User: What is the target, and where does the binder sit?

Advisor: The target is an anti-sigma factor antagonist from Micromonosporaceae, possibly a single domain of it. The site is mostly helical, with hydrophobic side chains flanked by serines, asparagines and arginines.

User: Here is the target sequence: MTDGRWEMSPDLESTAAELSLTVVRDGAEVRVAADGEVDMSTADSLRDCLDELLDQKPEKVVVDLAGVTFLDSSGIATLVRAYNRAINQGAGLNVVNCQANVRRVLELTGLLAVMTEGT

And here is the starting design, a 75-residue minibinder: SRKREIFLRVMREAFEKKAKEVPEEYAEQLEEALEKYEKAIEAREDDDDDGEFTDEEVEEMAENFADIAIDAALN

Computed backbone of the complex, before any changes:
């Protein structure tokens, strides 16, 4: 079982069926690239990654969902939690590069505009 | 702080708006979920944190909202 940590070993191909997270820092902005599926079994790993990044007090967190093929209510909850944390500490959080099905889920929940605002 | 109040307002508005856009059975579920969380906050008001949602409560509230909203769109 993958632990879903936001930093993965170089051997990602052996368990890529779950969720892989890659973090890139550029000054006061951090970007998290997610690859795989965000559901009840993987959402905690995304939450823990975002929590650790937000603990470092960035000015902006960008969640790159280009590699995310599935996002359910657990994934929505994780993103809203991180968004709320960012606002509470004076930071921004945005999602980018959503695939069509993921973008649809964000639209259905009314969160697409909120999380893509400021582009 | 003021930013927390803004976020809580956004979530309340999202619940209320979606409740007007979905079939009645889902609207009732959204209203019950919102009332549940608001009552839970009221029941523990008088904390030094002004009875605001914790990170865990935000996560739970958002998951419940998303479950109902997504189910409404699929059915």
């Amino acid at each position: 079982m993958t632990d879903g940590r936001w930093e993965m070993s170089p051997d990602l191909e052996s368990t890529a069926a779950e969720l892989s997270l890659t973090v890139v820092r550029d000054g006061a902005e951090v970007r998290v690239a997610a690859d795989g599926e965000v559901d009840m079994s993987t959402a905690d790993s995304l939450r823990d990654c975002l929590d650790e990044l937000l603990d470092q007090k960035p000015e902006k967190v960008v969640v790159d969902l280009a590699g995310v093929t599935f996002l359910d209510s657990s994934g929505i909850a994780t993103l809203v939690r991180a968004y709320n944390r960012a606002i509470n500490q004076g930071a921004g959080l945005n999602v980018v590069n959503c695939q069509a099905n993921v973008r649809r889920v964000l639209e259905l929940t009314g969160l697409l505009a909120v999380m893509t605002e400021g582009t | 702080s003021r930013k927390r109040e803004i976020f809580l307002r956004v979530m309340r508005e999202a619940f209320e708006k979606k409740a007007k856009e979905v079939p009645e059975e889902y609207a009732e579920q959204l209203e019950e979920a919102l009332e549940k969380y608001e009552k839970a906050i009221e029941a523990r008001e008088d904390d030094d944190d002004d009875g605001e949602f914790t990170d865990e409560e935000v996560e739970e509230m958002a998951e419940n909202f998303a479950d109902i909203a997504i189910d409404a769109a699929l059915n």

How do they meet?

Advisor: All structures and binding changes here are computed predictions, not observations. On the binder's first helix, F7 rests against target V80, Y83 and N84. On its third, A62, A66 and I70 cover a largely hydrophobic surface, E59 forms a salt bridge with target R81, and E63 and D67 hydrogen-bond to target S74 and S73, respectively. Each candidate carries substitutions in the binder and is compared with the reference, the best design so far, from which it is built.

User: What happens with K3D, E63K and A73Y?

Advisor: This candidate comes out far behind in the prediction. D3 loses the contact with target I87, and K63 keeps none of the glutamate's contacts, including its hydrogen bond to target S74. The binder shifts: Y73 meets target N84 where alanine met target L108, and binder I70 leaves target V105. Tyrosine may be too bulky here, but its effect is not isolated.

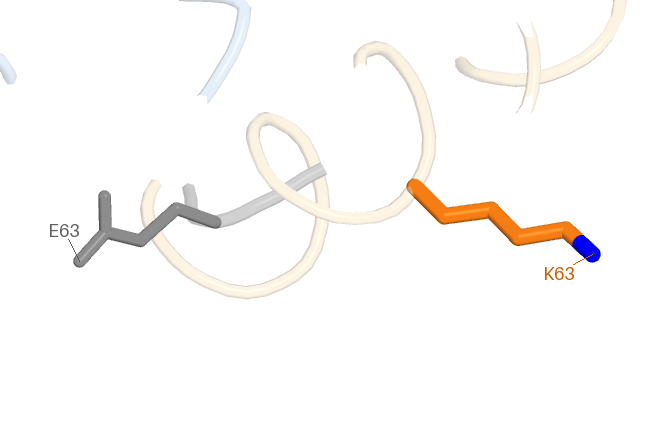
E63K, with the old binder laid onto the new pose, the old side chain gray and the new orange; target residues, blue in close-ups, are too distant to appear. Here and below, any dashes link polar atoms that lie close in one sampled model; only those that persist from model to model count as bonds in the text.

User: And V58I, E63K and F65Y?

Advisor: The prediction puts it far behind, with no reliable placement of the binder. In the reference, V58 touches target V80 and N84, E63 bonds to target S74, and F65 lies against target T109. Two side chains grow and a charge reverses, so the cause is unclear.

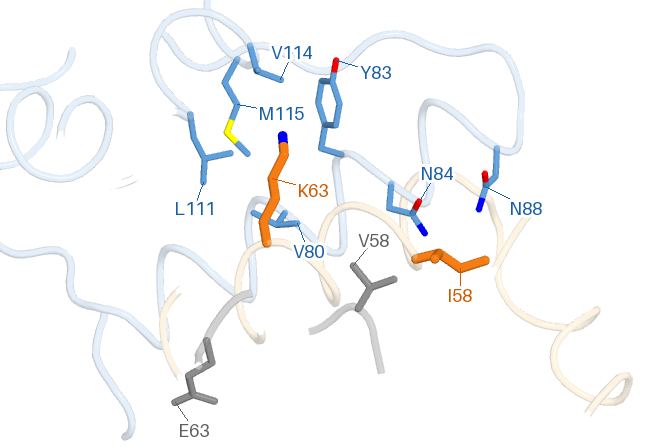
E63K and V58I laid onto the earlier design's pose, with target residues including V80, Y83 and N84.

User: What about F7Y, K18N and E59D?

Advisor: These also land far behind in the prediction, and the binding position is uncertain. F7 gains a hydroxyl beside target V80 and Y83. The shorter N18 and D59 might not reach their predecessors' partners, the target's L108 backbone and R81.

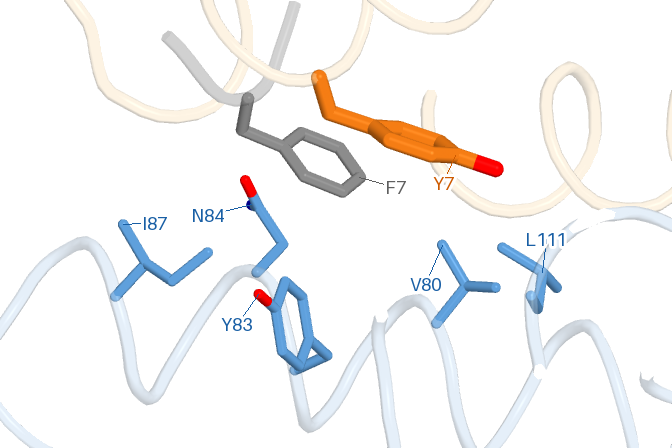
F7Y overlaid on the earlier pose, with target V80, Y83, N84, I87 and L111.

User: How do V58I and A73Y fare together?

Advisor: They come out far behind in the prediction, without a dependable pose. Both add bulk at existing contacts, position 58 against target V80 and N84, and position 73 against target L108. Crowding is possible, though neither substitution can be singled out.

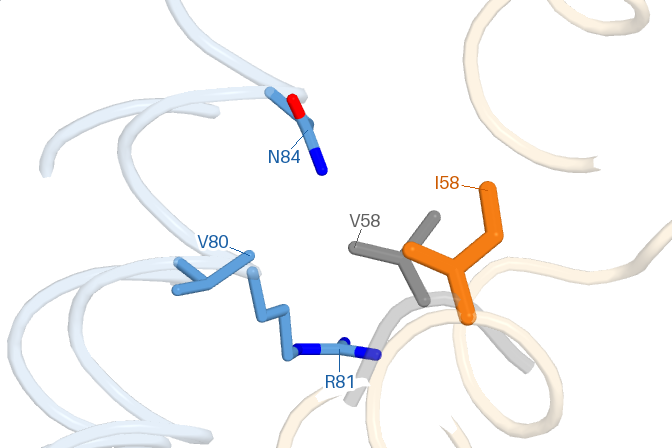
V58I with target V80, R81 and N84.

User: What do E59Q, F65Y and A69E do?

Advisor: They leave the candidate far behind in the prediction, with its placement unresolved. Glutamine removes the charge that pairs with target R81, and tyrosine adds a hydroxyl near target T109. Binder A69 only grazes target L108 and T109, where a glutamate might be costly to shield from water.

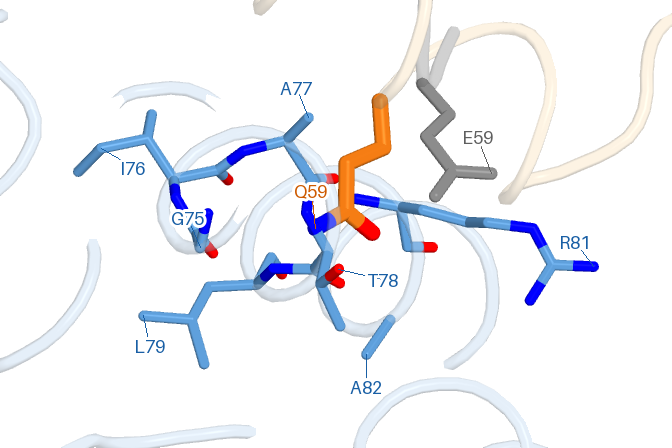
E59Q laid onto the earlier pose, with target residues including A77, T78 and R81.

User: And R4W, D55E and E56K?

Advisor: In the prediction, this set falls far behind, and no trustworthy complex emerges. In the reference, R4 touches target N88, D55 lies against target R81 and R85, and E56 skims target R81. A lysine near those arginines could be repelled, although the large tryptophan or longer glutamate may also matter.

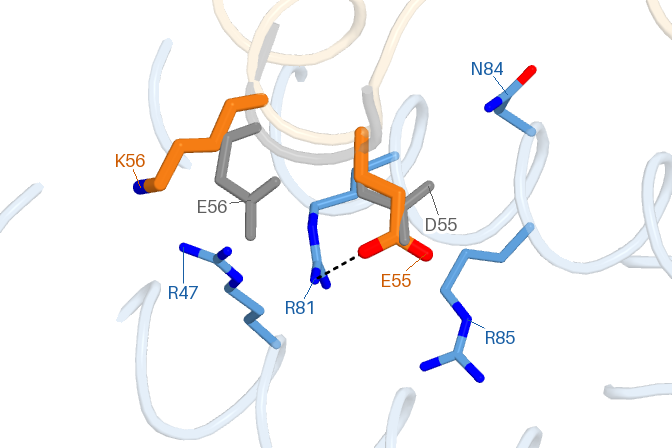
D55E and E56K with target R47, R81, N84 and R85.

User: What about K18I, V58I and E63K?

Advisor: This candidate comes out ahead in the prediction and becomes the reference, carrying all three forward. Position 18 trades a hydrogen bond to the target's L108 backbone for packing against target T109. I58 keeps target N84 but loses V80, while K63 lies along target S73, S74 and A77 without the old hydrogen bond. Elsewhere, binder I6 gains target I87 and N88, the F7 backbone bonds to target N84, and F65 eases away from target T109.

V58I and E63K both occur in losing candidates, so their surroundings seem to matter. I18 may suit the methyl group of target T109, but it is not tested alone.

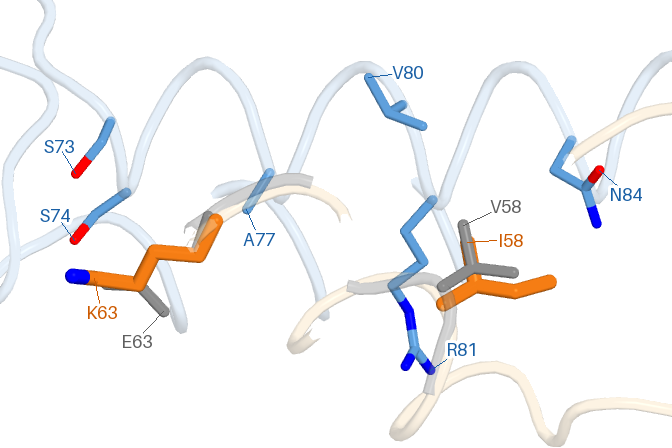
E63K and V58I with target S73, S74, A77, V80, R81 and N84.

User: How do A14V, E59N and A66S compare with that?

Advisor: They come out far behind in the prediction, with no settled pose. Binder A14 fits against target G110 and L111, and A66 against target S73 and I76, places that may not welcome branching or a hydroxyl. N59 also lacks the charge for a salt bridge with target R81.

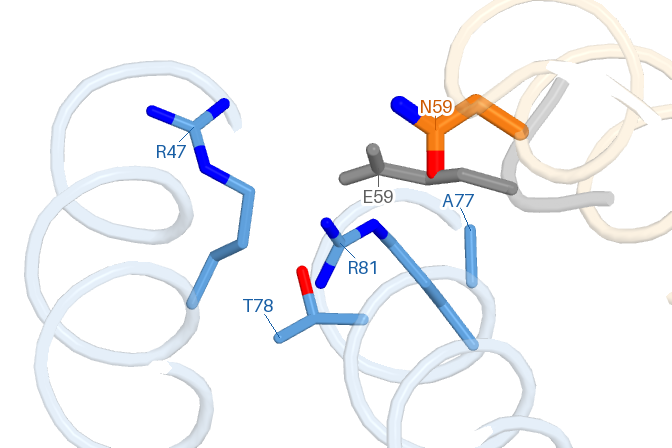
E59N with target R47, A77, T78 and R81.

User: And R2Q with A62G?

Advisor: The pair falls far behind in the prediction, and the binder cannot be placed reliably. In the reference, R2 hydrogen-bonds to the backbone of target N88, and A62 nestles against target A77 and V80. Glycine removes that methyl group and tends to loosen helices, which could contribute.

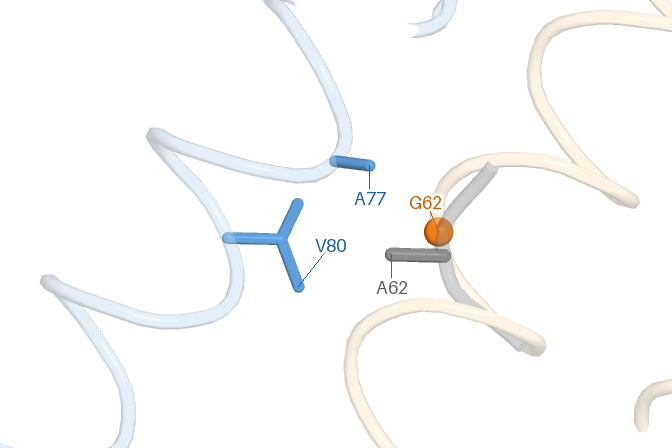
A62G with target A77 and V80.

User: What comes of R2T, I18F and K63Y?

Advisor: The prediction places this candidate far behind. T2 loses the bond to target N88, F18 meets target L108 instead of T109, and Y63 keeps the lysine's neighbours. Binder I6 also loses target N88, V10 loses target Y83, and the F7 backbone loses its bond to target N84, suggesting a less well seated first helix.

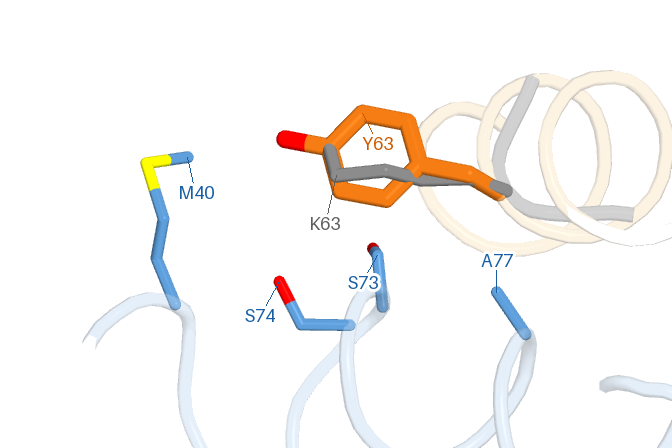
K63Y with target M40, S73, S74 and A77.

User: What about G51A and F65Y?

Advisor: Together they come out ahead in the prediction, and both enter the reference. Where F65 only brushes target T109, Y65 presses against it and hydrogen-bonds to its backbone. That plausibly helps, though A51, which like the glycine makes no lasting target contact, might stiffen its loop. This design contains the earlier losing trio of V58I, E63K and F65Y, now accompanied by I18 and A51, so the same substitutions can fare differently in another background.

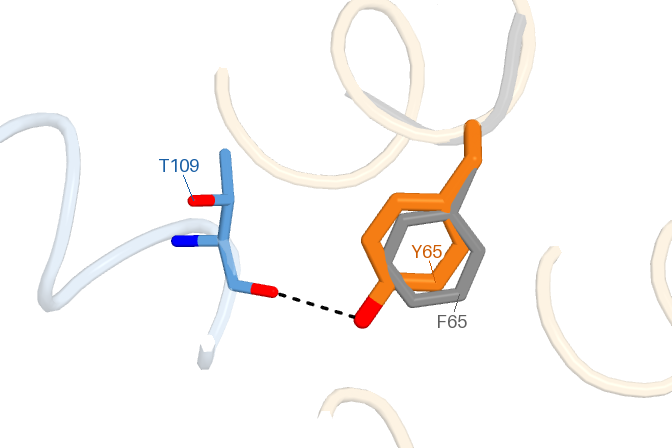
F65Y with target T109.

User: And A62G, N64E and D71A?

Advisor: This candidate ends up far behind in the prediction, its pose uncertain. Neither N64 nor D71 steadily touches the target in the reference, whereas A62 meets target A77 and V80. A second loss involving glycine suggests that the methyl group matters, without isolating it.

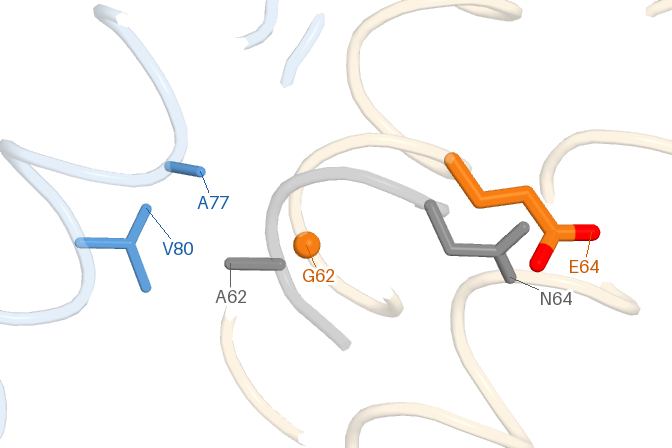
A62G and N64E with target A77 and V80.

User: How do S1P, F7Y and K17Q do?

Advisor: They come out far behind in the prediction, with no clear binding arrangement. In the reference, S1 grazes target N88, K17 touches target G110, and F7 lies on target V80 while its backbone bonds to target N84. Both candidates with F7Y lose, perhaps because a hydroxyl fits poorly at this hydrophobic contact.

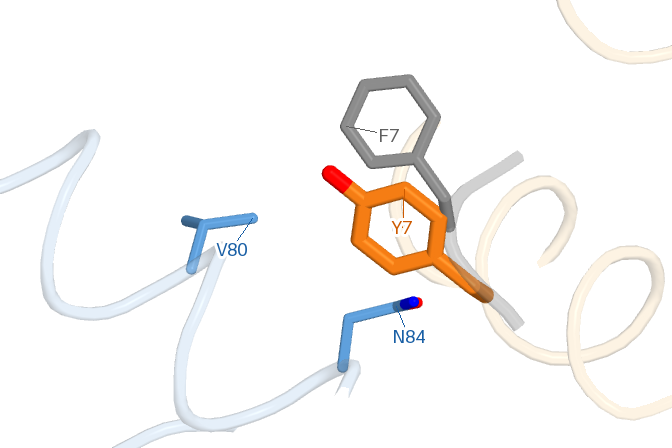
F7Y laid onto the earlier pose, with target V80 and N84.

User: What happens with R4G, Q29R and D49E?

Advisor: The prediction puts this candidate ahead, so all three join the reference. None of these positions holds a steady target contact before or after. Binder R2 gains packing against target N88, the K3 backbone switches its hydrogen bond from target N88 to N84, and K17 slips off target G110. The first helix may settle differently, but the contacts do not clearly explain the gain.

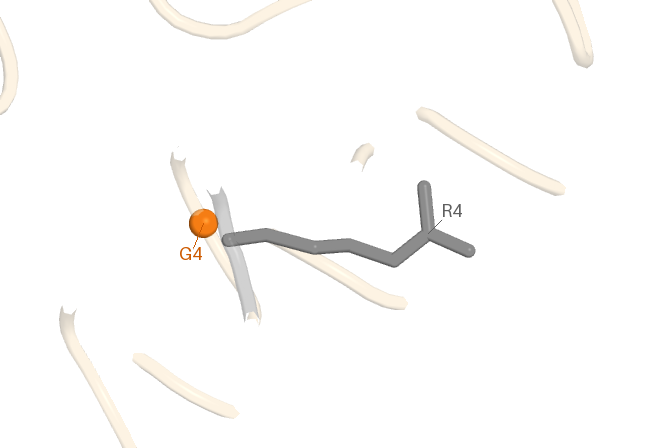
R4G, with no target residue near enough to be drawn.

User: And K3T with K63N?

Advisor: That pair comes out far behind in the prediction and yields no reliable pose. In the reference, K3 touches target N88 and bonds through its backbone to target N84, while K63 stretches along target S73, S74 and A77. Shorter side chains may cover these surfaces less well.

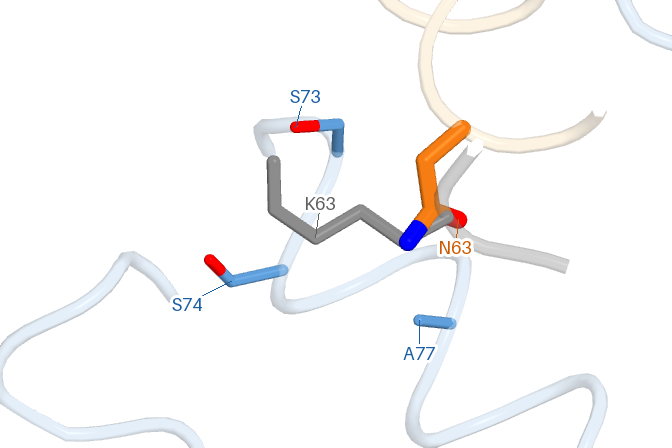
K63N with target S73, S74 and A77.

User: What about R2N, F7S and K17D?

Advisor: In the prediction they fall far behind, leaving the binder's position in doubt. Serine removes the ring that covers target V80, a plausible cost. The candidate also replaces R2, which lies against target N88, and reverses the charge at position 17, near target G110 and A113.

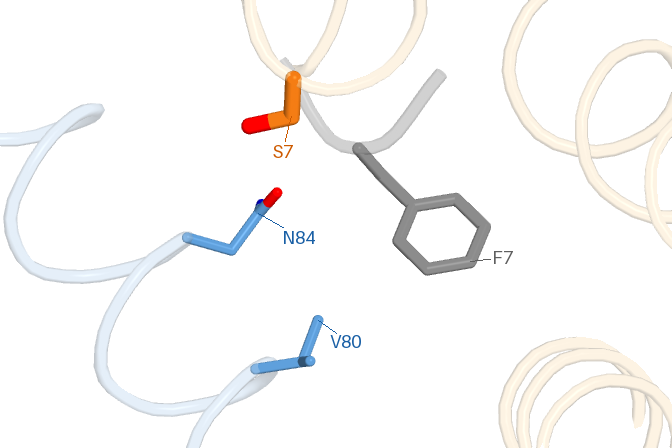
F7S overlaid on the earlier pose, with target V80 and N84.

User: How do D55E and A69T fare?

Advisor: They come out far behind in the prediction. D55 rests against target R81, whereas E55 only skims target R81 and R85. T69 keeps the alanine's contact with target T109. Binder E59 gains a salt bridge with target R47, but E56 loses its bridge to target R81, R2 loses target N88, and I6 loses target N84. Those losses may outweigh the new pairing.

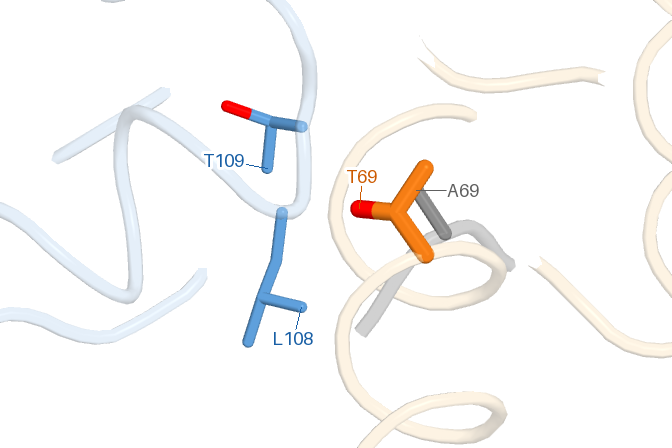
A69T with target L108 and T109.

User: Which design is best overall?

Advisor: The reference carrying R4G, K18I, Q29R, D49E, G51A, V58I, E63K and F65Y. It comes out far ahead of the start in the prediction, with a confidently modelled interface.

Its sequence is: SRKGEIFLRVMREAFEKIAKEVPEEYAERLEEALEKYEKAIEAREDDDEDAEFTDEEIEEMAKNYADIAIDAALN

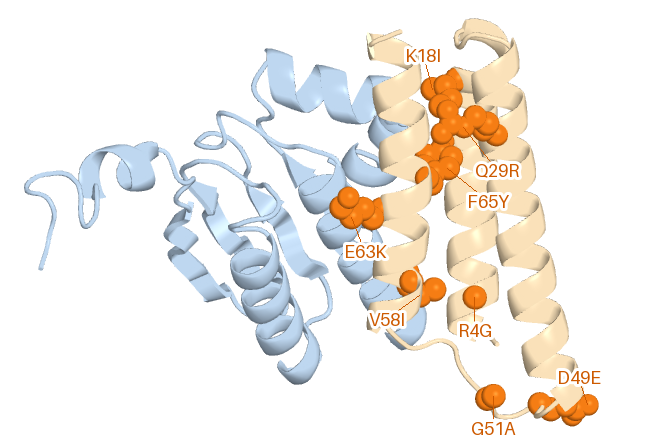
The whole final complex, with the target pale blue, the binder pale orange and side chains that differ from the start as orange spheres.

User: So what does this target want from a binder?

Advisor: The predictions favor two helices with a hydrophobic face and polar contacts at its edges. On the binder's first helix, that means nonpolar side chains: I6 against target I87, F7 against target V80, V10 against target Y83, a small A14 against target G110 and L111, and I18 against target L108 and T109. Backbone hydrogen bonds to target N84 accompany them.

On the third helix, they favor alanines at 62, 66, 69 and 73 for close packing, with I58 against target N84 and I70 against target V105 and T109. Acidic residues at 55, 56 and 59 face target R81, K63 lies along target S73 and S74, D67 bonds to target S73, and Y65 bonds to the target's T109 backbone.

The predictions disfavor candidates that replace binder F7 with tyrosine or serine, put glycine at 62, enlarge the interface alanines, or shorten or neutralize E59. Each of those substitutions comes with others, so they are cautions about combinations, and any one might behave differently alone.